# A nanobody against a bacterial pyridoxamine 5'-phosphate oxidase domain protein

An isoleucine sits at the end of a helix, with a short loop beside it and charged residues all around. It marks our site on the target, a bacterial pyridoxamine 5'-phosphate oxidase N-terminal domain-containing protein. Every structure here is computed, and every effect comes from a model's rating of the interface rather than a measurement.

Here is the target: MNIEGIATEVLEKTEWVAIATSGSEGPHVVGTWGDYIRAIGISGDRVVIPVGHMHKTEANLTRDNRVELLCGSRLVKGAHGPGKGCSITGTARMLTEGEEYEAVRSRFPWARAALVVRVDKVETQL

And here is the starting nanobody: QVQLVESGGGLVQAGGSLRLSCAASGSDLRFGRKGWYRQAPGKQRELVATIYAFGTKNYADSVKGRFTISRDNAKNTVYLQMNSLKPEDTAVYYCRHRYYEGPKMLDYWGQGTQVTVSS

Predicted structure:
Amino acid sequence: MNIEGIATEVLEKTEWVAIATSGSEGPHVVGTWGDYIRAIGISGDRVVIPVGHMHKTEANLTRDNRVELLCGSRLVKGAHGPGKGCSITGTARMLTEGEEYEAVRSRFPWARAALVVRVDKVETQL
Amino acid sequence: QVQLVESGGGLVQAGGSLRLSCAASGSDLRFGRKGWYRQAPGKQRELVATIYAFGTKNYADSVKGRFTISRDNAKNTVYLQMNSLKPEDTAVYYCRHRYYEGPKMLDYWGQGTQVTVSS
């Protein structure tokens, strides 16, 4: 599944991206900066995110690799005025080697891993 | 200073092959979107192929199955392998790199290389 159209526009403008994972104690959510995603490049079939901490996210993904991303921007026109959201459902892995990891490290020397989300579904909101 | 330099164009008979190269300096082709575009005389410039940061590819319907976009990150170079060429593929071919530096999207084009396919 490729990220395209208005979803790309939302990712180009969003300040934050929420990252939701499923844990034994219920959902867990962390955030990342839209600038981080854009610096790596908005990819067709994946989202690549530099990982600093995210230890609970990592633990959750070991048990259940499903993830949902949520972002939005008032700079993108929605159905009834300024504001558009985007939900991305996929599966994720934290990588410490490979091309995605090397790209993350070259831009973000503080990153310990690359969170790679393979896109299964993209939905707009608003 | 960013510079994209295309090479590999030329004259070829229908059914033949060419490989275009786009070497970049001043920008890092590992990041962002890289693409090949073409413009025939009297026509609008059109997308031929895109390669994203981690190898996802997209092609115009008119070239799917005949053209292959690829990259060599070590050489900071993007390629377009063009097989089974048709007279309709005659155009100037341009390389394009779009990527972010902070909040700013940068958008660079090469000068183009001519491809001519004779019947």

Numbering is sequential along each chain, not by an antibody scheme. Our isoleucine is target I40, and binder F31 and F54 both rest against it. CDR2 follows the target's G41–D45 loop, while CDR3 reaches target E12 and R38. We compare each design with the baseline, the best so far.

## The target loop and CDR3

We begin with T56S, at a CDR2 threonine that packs against target D45 and hydrogen-bonds to it. The modelled interface improves, and this becomes the baseline. Serine keeps the packing but loses the bond, so the contacts don't explain the gain.

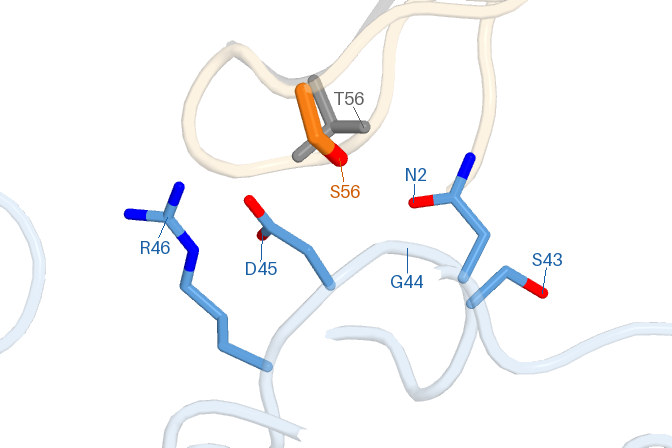
T56S beside target S43, G44 and D45, with the old side chain gray, the new one orange and target residues blue. Only one of the repeated predictions is pictured each time, with dashes for its possible hydrogen bonds; the description keeps to bonds found in a majority of the models.

Next come Y52Q, Y99F and M105W. Binder Y52 lies against target S43 and G44, Y99 has no lasting partner, and M105 grazes target E12. Predicted binding is stronger, and we keep all three. Q52 still touches S43, F99 remains unengaged, and W105 spreads over target E12, R38 and I42. Binder R98 takes over the E12 salt bridge from R33, binder Y100 gains packing and a hydrogen bond with target D35, and S56 loosens from D45. Tryptophan's broad ring plausibly helps, but we cannot credit any one replacement.

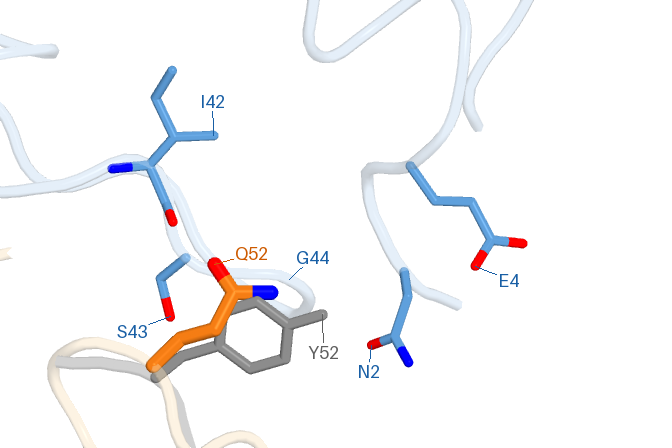
Y52Q near target I42, S43 and G44.

## Around I40

Now take G32P, F54L and E101D. Binder G32 brushes target I40 and G41, and E101 brushes R107. F54 nestles among target I40, R46, V48, E99, E100 and A103. The predicted effect is strongly negative, with no reliable binding pose. Proline may distort CDR1, or leucine may underfill the ring's space.

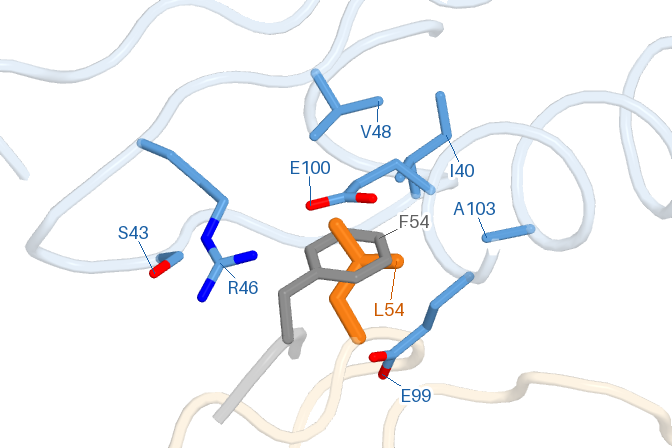
F54L among target I40, R46, V48 and A103.

The following design combines F31L, G32A and W105G. Binder F31 covers target I40, A103 and R107, next to G32, while W105 covers E12, R38 and I42. The modelled interface deteriorates sharply. The model cannot place the nanobody with confidence, perhaps because two large packing surfaces shrink at once.

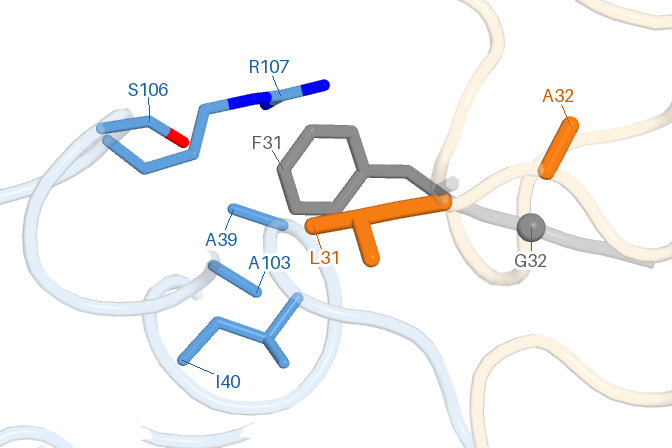
F31L and G32A, overlaid on the baseline pose, near target I40, A103 and R107.

What about R30K, G32A and F54M? Binder R30 skims target E102, A103 and S106, and the other two positions border I40. This set is predicted to destabilize the complex severely, and no dependable pose emerges. Flexible methionine may be a poor substitute for a flat ring, though losing the glycine could matter too.

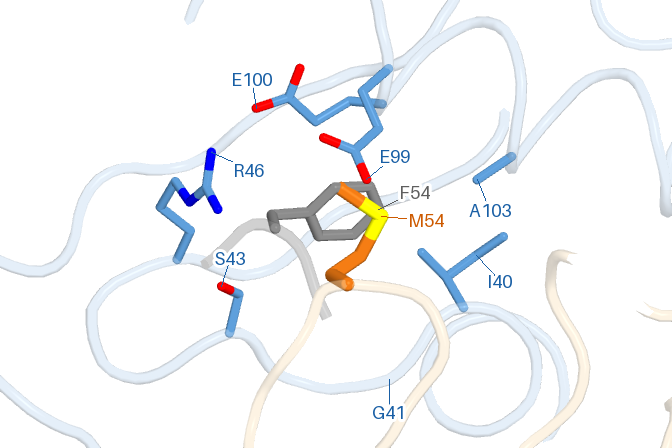
F54M with target I40, R46, E99, E100 and A103.

## The D35–R38 helix

Y100D changes just the CDR3 tyrosine that hydrogen-bonds to target D35 and packs against D35, R38 and A39. Predicted binding is much weaker, without a convincing pose. Aspartate removes the ring and brings negative charge toward D35, which probably outweighs any attraction to R38.

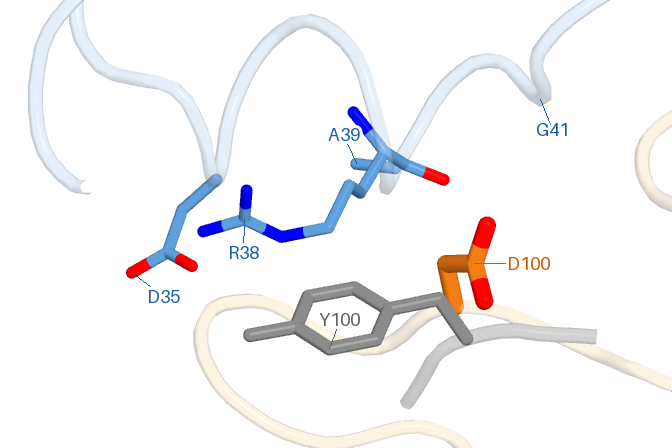
Y100D facing target D35, R38 and A39.

## CDR2 and its neighbours

A53M replaces a small binder residue whose backbone hydrogen-bonds to target S43. The predicted effect is negative. Methionine reaches target I40, but the bond disappears, suggesting that the extra bulk shifts the backbone.

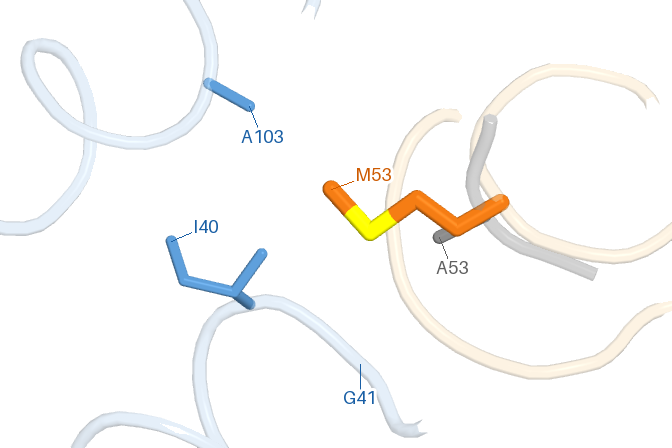
A53M near target I40, G41 and A103.

We then try R30L, Q52Y and S56T, the last two restoring starting residues. Binder R30 skims the helix around target A103, Q52 touches S43, and S56 lightly meets the loop. The modelled interface deteriorates badly. L30 has no stable partner, yet Y52 regains target G44 and T56 regains D45. Binder R33 again pairs with target E12, and W105 bonds to that residue's backbone. These added contacts leave the decline unexplained.

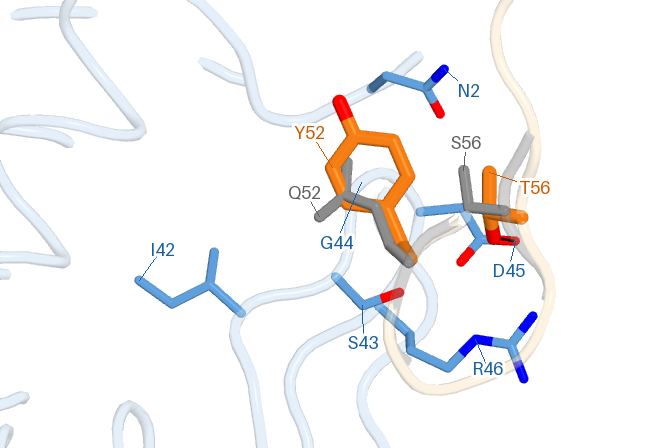
S56T and Q52Y along target S43, G44 and D45.

F54H alone changes the binder ring lying against target I40, V48 and A103. It is predicted to destabilize the complex greatly, and the pose becomes uncertain. Histidine is aromatic but smaller and more polar, likely a poor match for this hydrophobic patch.

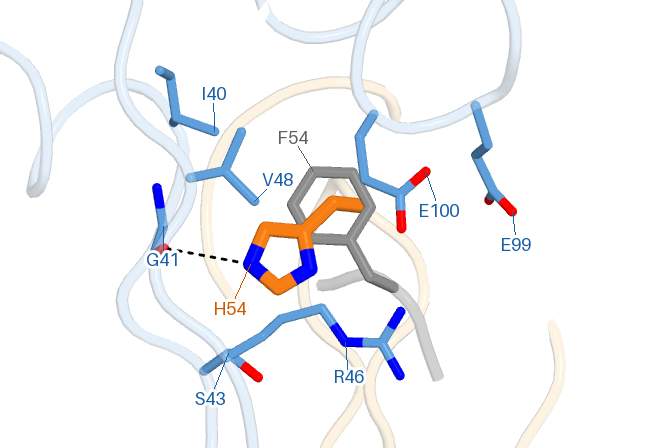
F54H among target I40, R46, V48 and E100.

F31L, now by itself, changes the binder ring over target I40, A103 and R107. Predicted binding is weaker. Leucine keeps the same partners, but presumably covers them less fully than phenylalanine.

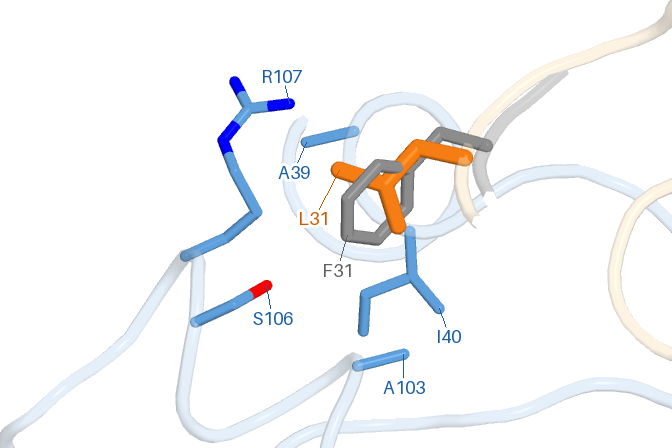
F31L against target I40, A103 and R107.

Consider F54P, S56Y and R98Y together. Binder F54 occupies the I40 patch, S56 skirts the loop, and R98 pairs with target E12. The predicted effect is heavily negative, and no trustworthy pose remains. Losing the ring, crowding the loop and removing the salt bridge could each contribute.

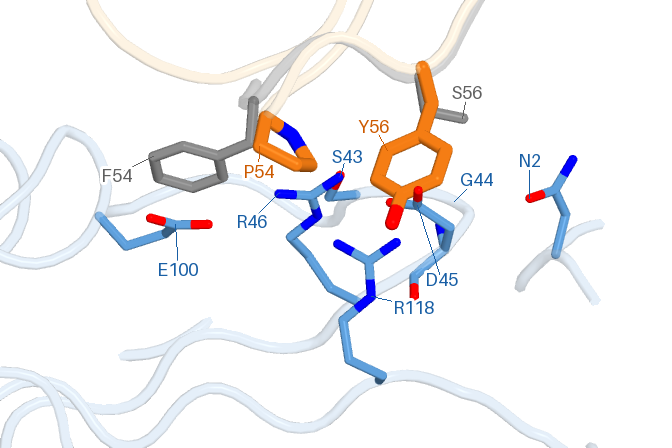
F54P and S56Y, overlaid on the baseline pose, near target S43, D45 and R46.

K34N alters a CDR1 lysine with no persistent target contact. It is predicted to stabilize the complex, and it joins the baseline. N34 has no partner either, but binder S56 now hydrogen-bonds to target S43 and D45, and W105 to the E12 backbone. The salt bridge from framework R71 to target E99 is lost. The benefit looks indirect, perhaps through how the binder's loops settle.

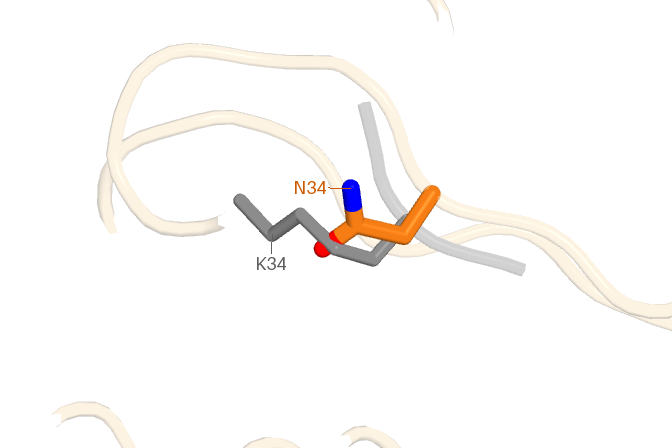
K34N, with no target residue near enough to draw.

From here we make F31A, A53L and S56Y. Binder F31 covers target I40, A103 and R107, A53 sits against G41 and bonds to S43, and S56 bonds to S43 and D45. Predicted binding is far weaker, with no credible pose. Stripping a ring while enlarging two small residues probably spoils the fit.

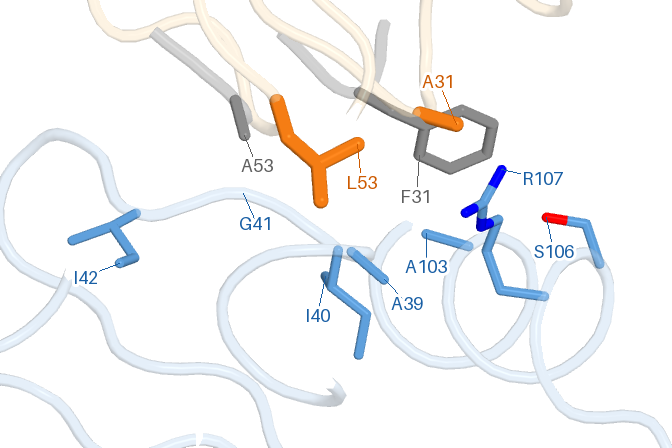
F31A and A53L near target I40, G41 and R107.

F54W enlarges the binder residue in the I40 patch, whose backbone now also bonds to target R46. The modelled interface deteriorates steeply. Tryptophan keeps the packing partners and adds target S43, but the R46 bond goes. Binder Q52 loses its packing on S43 and its bond to the G44 backbone, and S56 loses its S43 bond. The larger ring seems to lever CDR2 out of position.

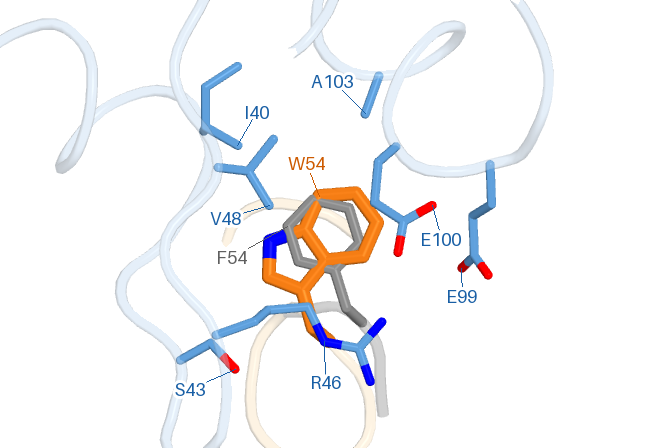
F54W among target I40, S43, R46 and V48.

Then we combine Q52M, F54L and S56T. Binder Q52 and S56 hydrogen-bond to the target loop, flanking F54 in its patch. The predicted effect is very negative, and the model finds no secure placement. Methionine cannot reproduce glutamine's side-chain hydrogen bonding and leucine lacks the ring, but we cannot separate their effects.

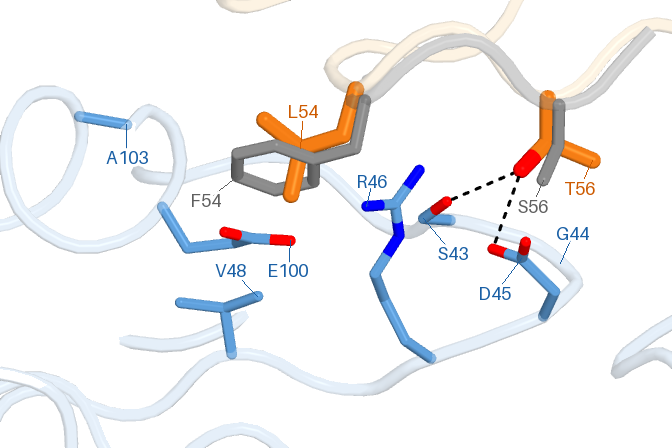
F54L and S56T near target D45, R46 and V48.

A53H replaces the binder alanine tucked against target G41 and S43. It is predicted to destabilize the complex substantially. Histidine packs against target G41 and I42 and bonds to the I42 backbone. However, positions 53 and 56 lose their S43 bonds, and Q52 lets go of S43 and G44. As with methionine, bulk here appears to disturb CDR2's fit.

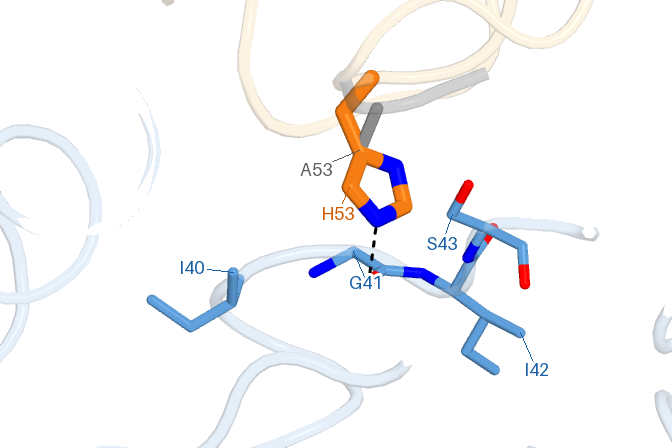
A53H beside target G41, I42 and S43.

## The whole interface

The best design carries T56S, Y52Q, Y99F, M105W and K34N. Its predicted binding is much stronger than the starting nanobody's, though the modelled interface is only moderately confident.

Its sequence is: QVQLVESGGGLVQAGGSLRLSCAASGSDLRFGRNGWYRQAPGKQRELVATIQAFGSKNYADSVKGRFTISRDNAKNTVYLQMNSLKPEDTAVYYCRHRFYEGPKWLDYWGQGTQVTVSS

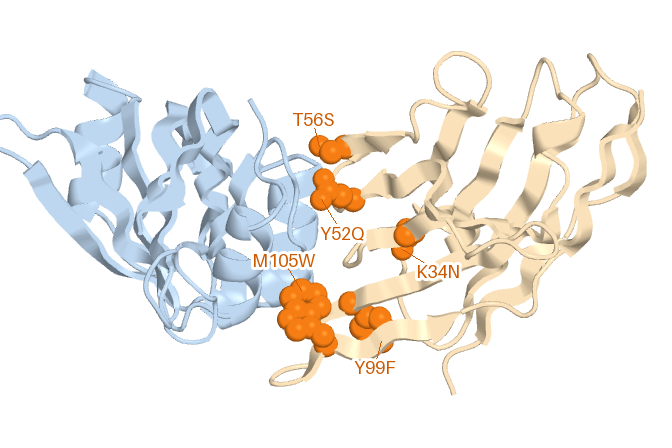
The final complex, with the target pale blue, the binder pale orange and side chains that differ from the start as orange spheres.

So what does this target want? The predictions favor phenylalanines at binder positions 31 and 54, against target I40 and A103. Position 54 looks especially selective, accepting neither polar histidine nor bulky tryptophan. Along the target loop, they favor a small A53 and polar Q52 and S56, bonding to S43, G44 and D45.

In CDR3, the favored arrangement has R98 pairing with target E12, Y100 meeting D35 and R38, and W105 covering E12, R38 and I42. The evidence for Q52, R98 and W105 comes only from combined replacements, as does the case for keeping G32. Away from the contacts, asparagine is favored over lysine at binder position 34.

The predictions argue against shrinking the binder's contacting rings, putting aspartate at position 100, or enlarging position 53, where new contacts come at the expense of hydrogen bonds to the target loop.